Scientist: A cysteine in a Cys-Thr-Pro-Cys motif marks this site on the target, a glutaredoxin domain-containing protein.

The target sequence is: MKKLVKFEQPGCTPCAMVSNYLKEELNVPHESVDVTVHPEFAAHYELASVPTVLLLEVAKQEDVIGEELGRSIKFNPEELDELVEKLRS

The starting binder, a nanobody, is: EVQLVESGGGLVQPGGSLRLSCAASGFTSPIYYESWVRQAPGKGLEWIGVIWSGGSIEYNPSLKSLVTISRDNSKNTLYLQMNSLRAEDTATYYCARLEVYPDEDGYKLDLIWGQGTTVTVSS

The predicted pose of the binder on its target:
Amino acid sequence: MKKLVKFEQPGCTPCAMVSNYLKEELNVPHESVDVTVHPEFAAHYELASVPTVLLLEVAKQEDVIGEELGRSIKFNPEELDELVEKLRS
Amino acid sequence: EVQLVESGGGLVQPGGSLRLSCAASGFTSPIYYESWVRQAPGKGLEWIGVIWSGGSIEYNPSLKSLVTISRDNSKNTLYLQMNSLRAEDTATYYCARLEVYPDEDGYKLDLIWGQGTTVTVSS
């Protein structure tokens, strides 16, 4: 199953902007994961920045480890639009 | 270049206690998070807790009664105190340091991961 996961940190205004864009402009759900609490996910996906949104193929809905189908780095509406197109295709 | 070296692992009997150390060097950011994470044989990674550079600590609720995280800033060393150890606490224990830099439209991350130290709880 496909899902969107946003990697974030506390006090990150651009992370909140991504969530607002996904909700208000693209009308899609997403999961948020704090990389300061879960550095293992930052290592697994080789995350270099937050916010980073991954489109994942996962075995279970609650999973955070899965196959990366695409990513959007920092607040980038064009990349987010592309991820949601892949999610819906 | 930031390096992390864990130590203090070994064999301990059930009910025992152990303190792990993570010595850090080569810092480049005053904004950072240091974590302990463990991986039991054949299992996924399990978060233990994190200390922020400002001193706040957060623990995995399922482990909070068993562990204490502390830091000696004069030695740049992170500690994990574990008490009342059980066989299920057998794992490789890693420390990690996440350095954080403000950037345009986000934050840049620099993650440093230690090599791990093995704890075996067995009679």

Colleague: The structures and binding effects may look convincing, but all are computed and none is measured. Numbering runs sequentially along each chain, without an antibody scheme.

Scientist: What does the first round, S35F in the binder's CDR1, do?

Colleague: The modelled interface deteriorates. Serine rests against target Pro39, and phenylalanine also reaches Ala43, but binder Ala96 loses target Pro39 and binder Leu98 loses target Val35. The ring probably crowds its neighbours. Only improvements are carried forward, so serine stays.

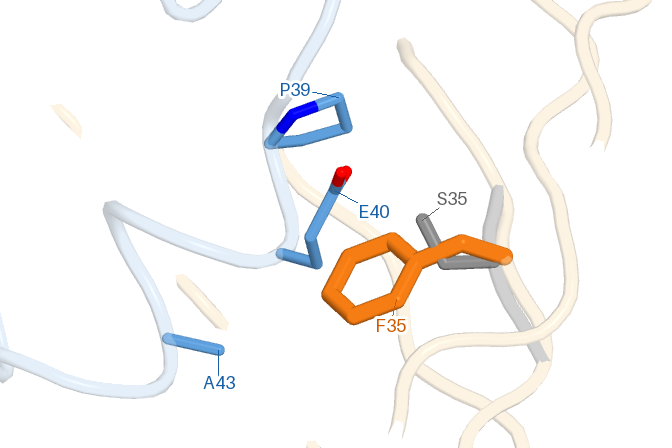
S35F beside target Pro39, Glu40 and Ala43, with the old binder laid onto the new pose, the old side chain gray, the new one orange and the target blue. These views use one predicted model apiece and draw its polar contacts as dashes; some don't hold up in repeat predictions, and the text doesn't count them.

Scientist: And Y107S, in CDR3?

Colleague: The modelled interface holds about level. Tyrosine lies against target Gln9, Cys12 and Val50. Serine trades that packing for a hydrogen bond to Gln9 and keeps the backbone bond to Val50, which may together compensate. Tyrosine remains.

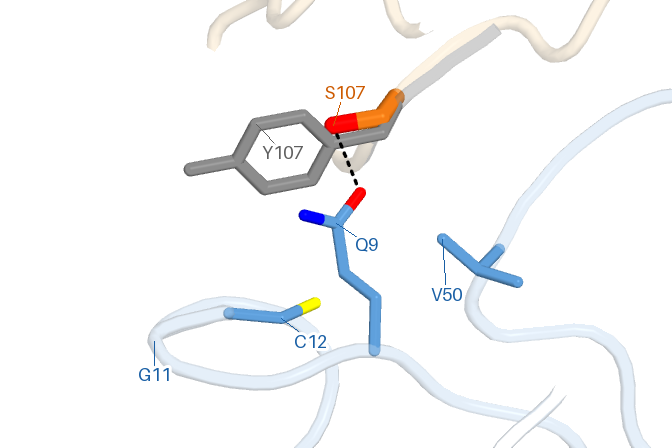
Y107S with target Gln9, Gly11, Cys12 and Val50.

Scientist: What about Y33F, in CDR1?

Colleague: That makes the modelled interface deteriorate. Both rings contact target Thr36, so the contacts don't explain it, though the missing hydroxyl suggests that a polar tip is useful here.

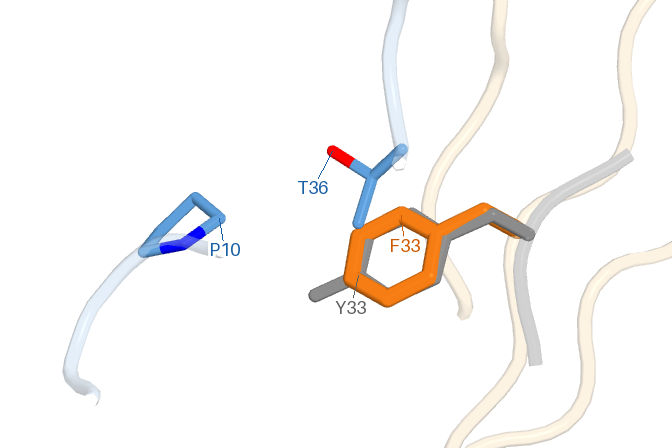
Y33F with target Pro10 and Thr36.

Scientist: Suppose Y33E and S35M come together in CDR1?

Colleague: The modelled interface deteriorates sharply. The original residues meet target Thr36 and Pro39, whereas the variant cannot be placed reliably. Glutamate might repel target Asp34, or methionine might be too large, but their effects can't be separated.

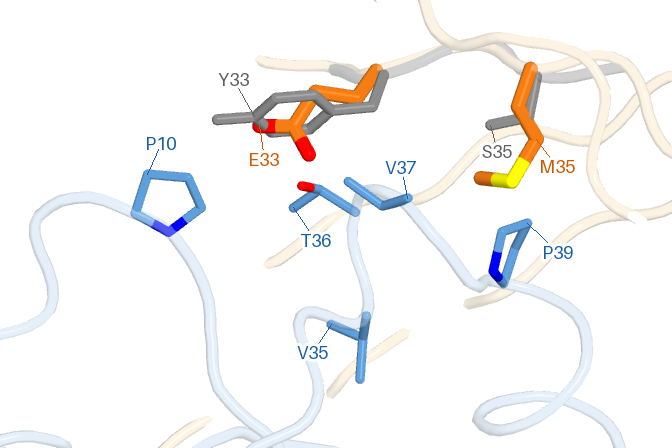
Y33E and S35M laid onto the earlier design's pose, near target Thr36, Val37 and Pro39.

Scientist: How does G106L in CDR3 fare?

Colleague: The modelled interface improves. Glycine only grazes target Pro14, Val50 and Pro51, while leucine settles against Ser49 and Lys74. Binder Val100 also gains target Gln9. The added packing apparently outweighs two losses: binder Asp103's salt bridge to target Lys74, and binder Asp105's backbone bond to target Phe75. This becomes the best design so far.

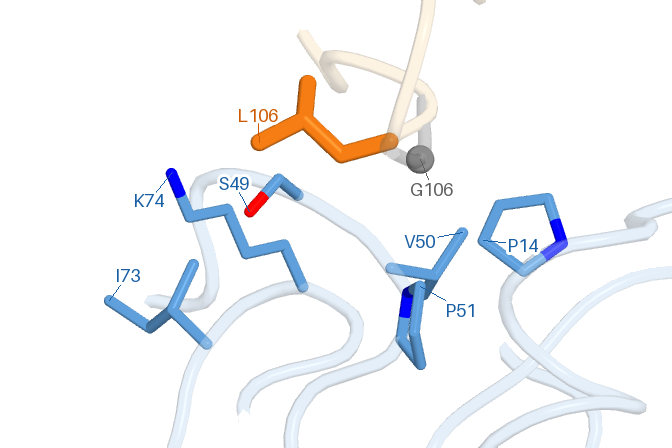
G106L among target Pro14, Ser49, Val50, Pro51 and Lys74.

Scientist: On that design, what comes of L109R in the same loop?

Colleague: A large deterioration of the modelled interface, with no dependable pose. Leucine sits against target Ala48, Ser49 and Val50 and makes a backbone hydrogen bond to Ala48. That largely nonpolar patch probably accommodates a charge poorly.

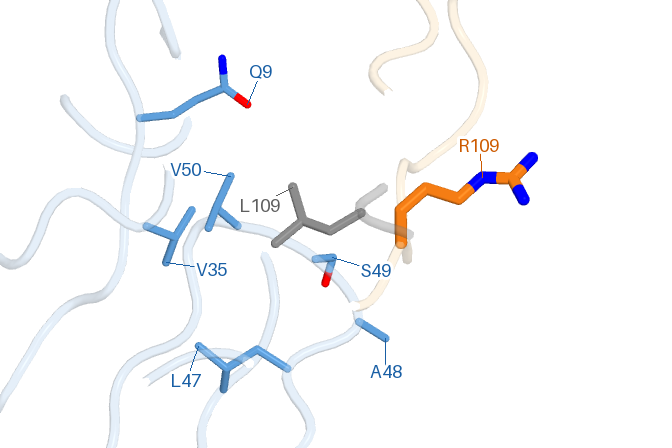
L109R laid onto the earlier design's pose, near target Ala48, Ser49 and Val50.

Scientist: And the CDR3 pair E99D and E104G?

Colleague: The modelled interface is essentially unchanged. Neither glutamate has a lasting target contact, nor does the new aspartate, and the glycine merely brushes target Pro14. Neither substitution is kept.

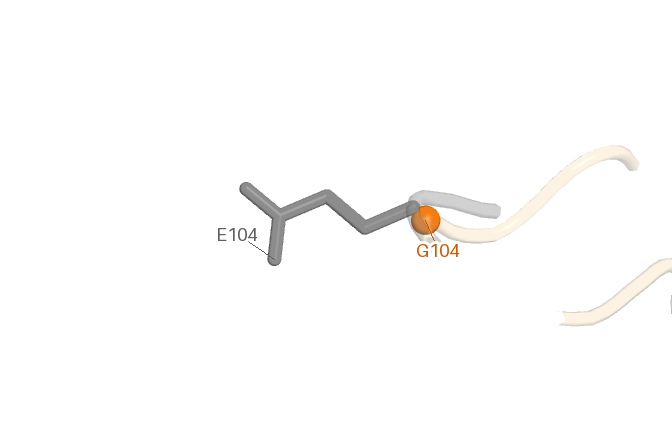
E104G, with no target residue close enough to be drawn.

Scientist: What happens with L109I?

Colleague: It leaves the modelled interface much as it is, so leucine stays. Isoleucine keeps the backbone bond to target Ala48 and the packing against Ala48 and Ser49, exchanging Val50 for Leu47. A hydrophobic residue of equal size seems to serve equally well.

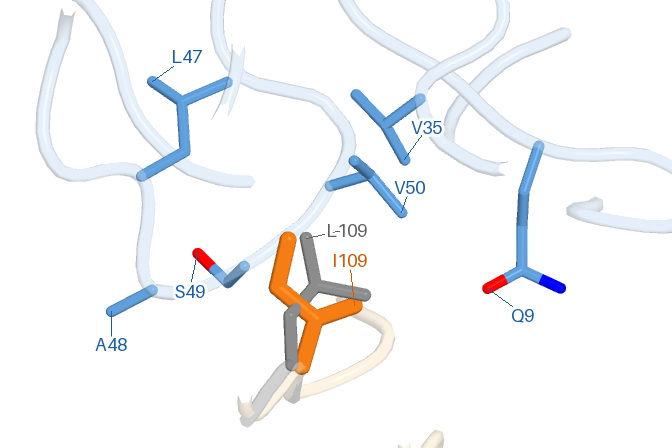
L109I with target Leu47, Ala48, Ser49 and Val50.

Scientist: And next door, K108R?

Colleague: The modelled interface stays about the same. Both positively charged residues only skim target Ala48 and Ser49, so there is probably little to gain or lose. Lysine is retained.

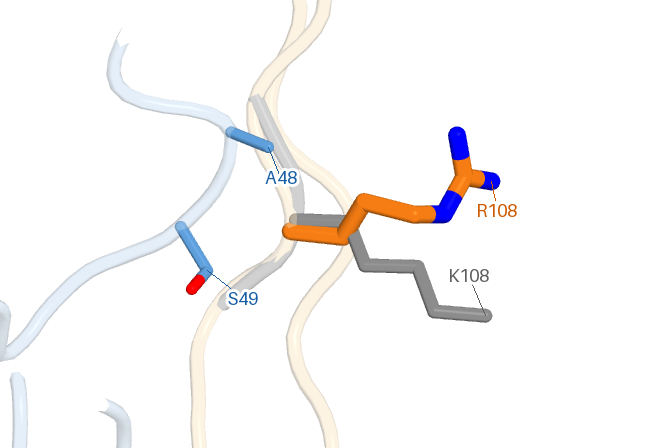
K108R with target Ala48 and Ser49.

Scientist: What does the round with L109S show?

Colleague: The modelled interface deteriorates severely, and the binder's placement becomes uncertain. Serine could in principle make the same backbone bond, so the likely problem is losing leucine's nonpolar bulk against target Ala48, Ser49 and Val50.

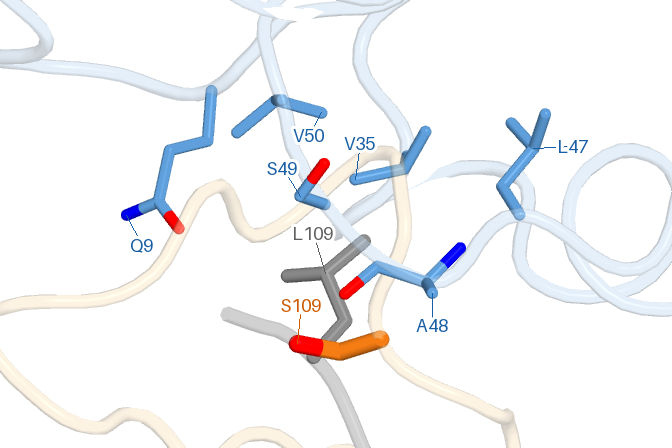
L109S laid onto the earlier design's pose, near target Ala48, Ser49 and Val50.

Scientist: Back in CDR1, how about Y33I?

Colleague: Here the modelled interface deteriorates greatly. Isoleucine touches target Thr36 as tyrosine does, so the contacts offer no clear cause. A short, branched side chain may lack the reach and polarity this position prefers.

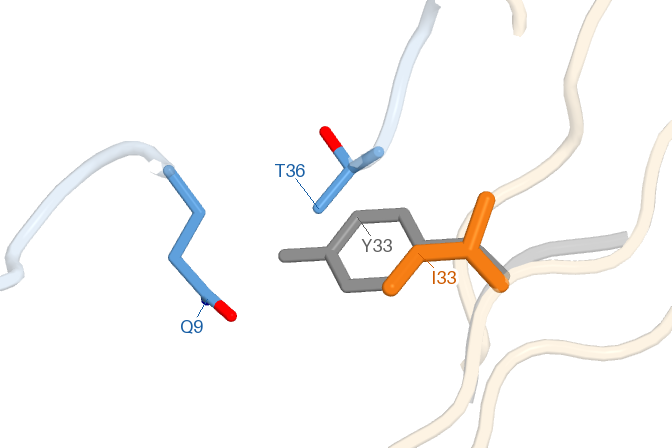
Y33I with target Gln9 and Thr36.

Scientist: And L109W in CDR3?

Colleague: The modelled interface deteriorates steeply. Tryptophan keeps leucine's contacts, adds target Val35 and Leu47, and hydrogen-bonds to Gln9, while binder Leu98 loses target Val35. The ring may be too big for the space, so touching more residues need not mean fitting better.

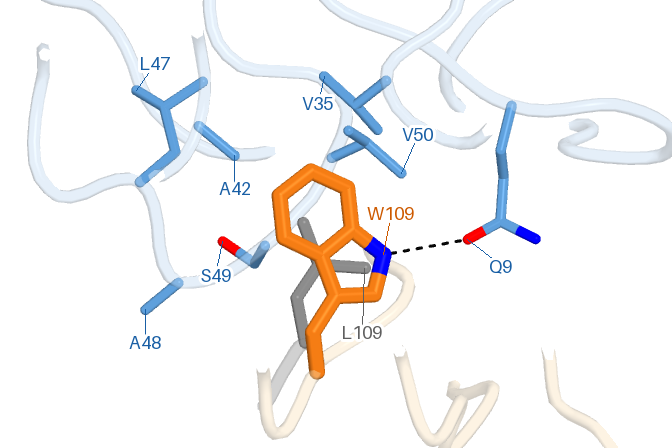
L109W among target Gln9, Val35, Leu47, Ala48 and Val50.

Scientist: What follows from I31Y in CDR1 together with L98I in CDR3?

Colleague: With this pair the modelled interface improves. Binder Ile31 has no stable contact, but tyrosine there hydrogen-bonds to target Gln9. At position 98, isoleucine keeps target Val35 and gives up Thr36. Binder Trp47 and Leu109 also lose packing against target His38 and Ala48, respectively. The new hydrogen bond may help, but neither substitution can be credited alone. Both join G106L in the best design so far.

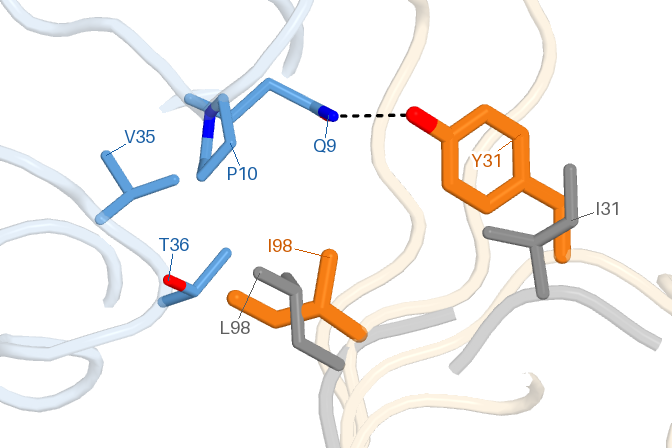
I31Y and L98I with target Gln9, Pro10, Val35 and Thr36.

Scientist: What does E104G do by itself on that design?

Colleague: The modelled interface deteriorates sharply. Neither residue holds a steady target contact, and binder Leu109 even regains packing against target Ala48, so the contacts leave this unexplained. The earlier neutral result includes E99D and lacks the latest pair, so the effect may depend on the surrounding sequence.

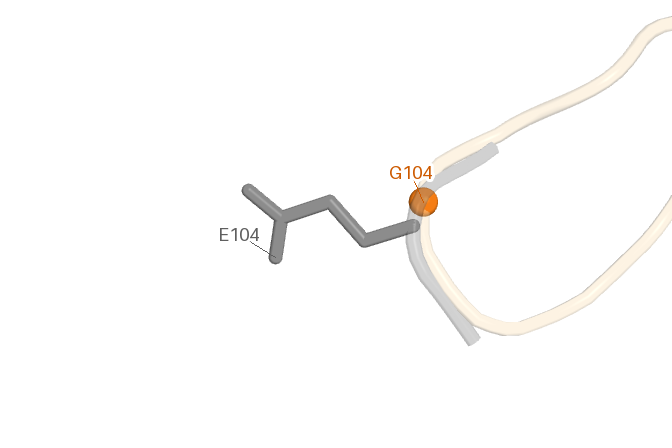
E104G, with no target residue near enough to appear.

Scientist: And Y33K in CDR1?

Colleague: The modelled interface improves, and lysine enters the best design so far. Where tyrosine simply leans on target Thr36, lysine packs against Thr36 and Val37, hydrogen-bonds to Thr36 and forms a salt bridge with Asp34. Its long stem and positive tip seem to suit this partly nonpolar, partly acidic stretch. Binder Ser35 and Trp47 also gain hydrogen bonds to the backbone of target Val37, although binder Tyr107 loses target Gln9 and Gly11.

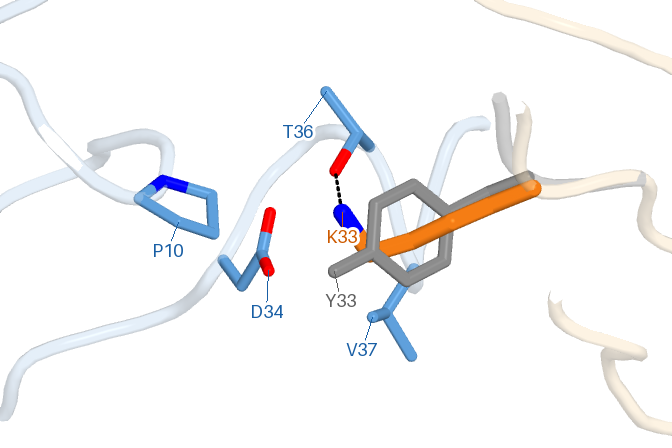
Y33K near target Asp34, Thr36 and Val37, with the old binder laid onto the new pose.

Scientist: What if L106G restores the original CDR3 residue?

Colleague: Then the modelled interface deteriorates. Leucine's packing against target Ser49 and Lys74 gives way to glancing contacts. The salt bridge to target Lys74 and the backbone bond to Phe75 return, but apparently don't make up for it. Leucine stays.

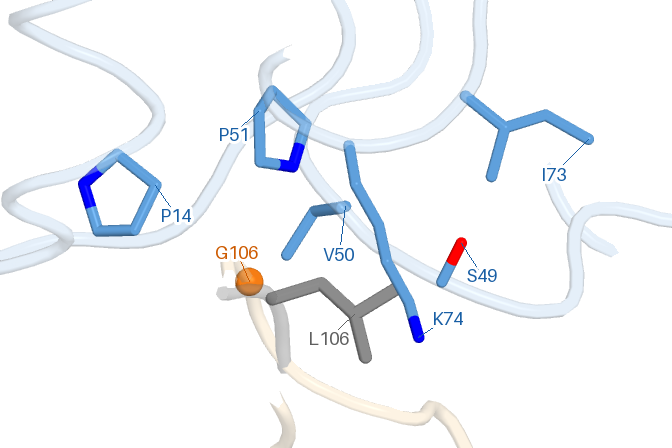
L106G with target Pro14, Ser49, Val50, Pro51 and Lys74.

Scientist: How does S35W in CDR1 turn out?

Colleague: The modelled interface deteriorates by a wide margin. Tryptophan contacts target Thr36 and Pro39 but forfeits serine's hydrogen bond to the Val37 backbone. Binder Lys33 loses its salt bridge, and binder Trp47 and Trp52 lose a hydrogen bond and packing, respectively, with target Val37. As with phenylalanine, bulk probably disturbs the surrounding fit.

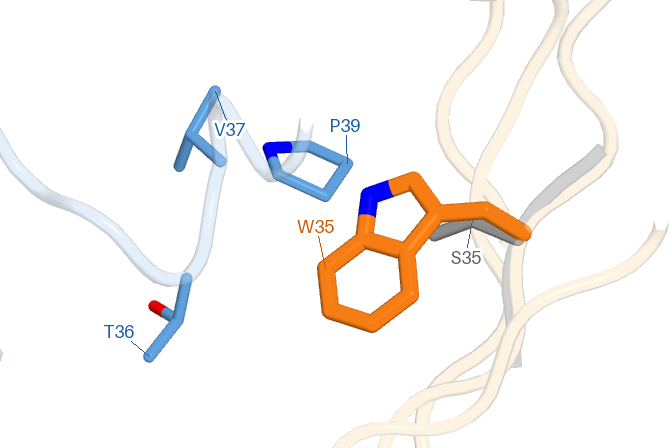
S35W near target Thr36, Val37 and Pro39, with the old binder laid onto the new pose.

Scientist: Which design is best overall?

Colleague: The one carrying I31Y, Y33K, L98I and G106L, whose modelled interface is greatly improved over the start and confidently predicted.

Its sequence is: EVQLVESGGGLVQPGGSLRLSCAASGFTSPYYKESWVRQAPGKGLEWIGVIWSGGSIEYNPSLKSLVTISRDNSKNTLYLQMNSLRAEDTATYYCARIEVYPDEDLYKLDLIWGQGTTVTVSS

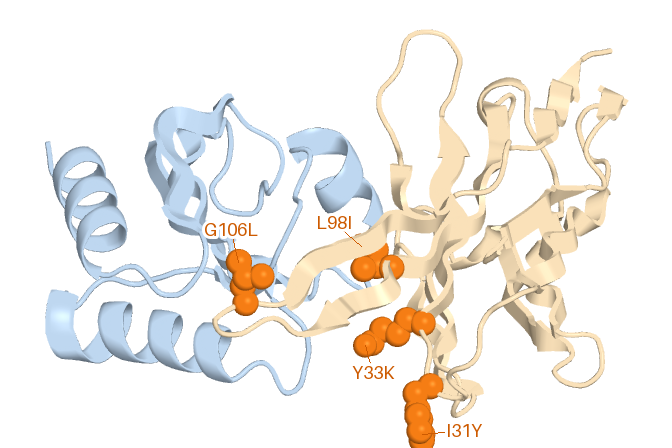
The whole final complex, with the target pale blue, the binder pale orange and the side chains that differ from the start as orange spheres.

Scientist: So what does this target want from a binder?

Colleague: The predictions favor covering two stretches. Along target Asp34 to Ala43, they favor lysine at binder position 33 and a small hydrogen-bonding serine at 35, with packing from binder Trp47, Trp52, Ile98, Leu111 and Trp113. Binder Tyr31 and Ile98 are supported only as a pair.

Along target Leu47 to Val50, binder positions 107 and 109 supply backbone hydrogen bonds. Position 107 tolerates tyrosine or serine, while 109 prefers a medium hydrophobic side chain, leucine or isoleucine. Leucine at 106 spans target Ser49 and Lys74.

The predictions argue against purely nonpolar residues at binder position 33, large rings at 35, glycine at 106, and arginine, serine or tryptophan at 109. They also call for caution with glycine at 104, even though that position makes no steady contact with the target.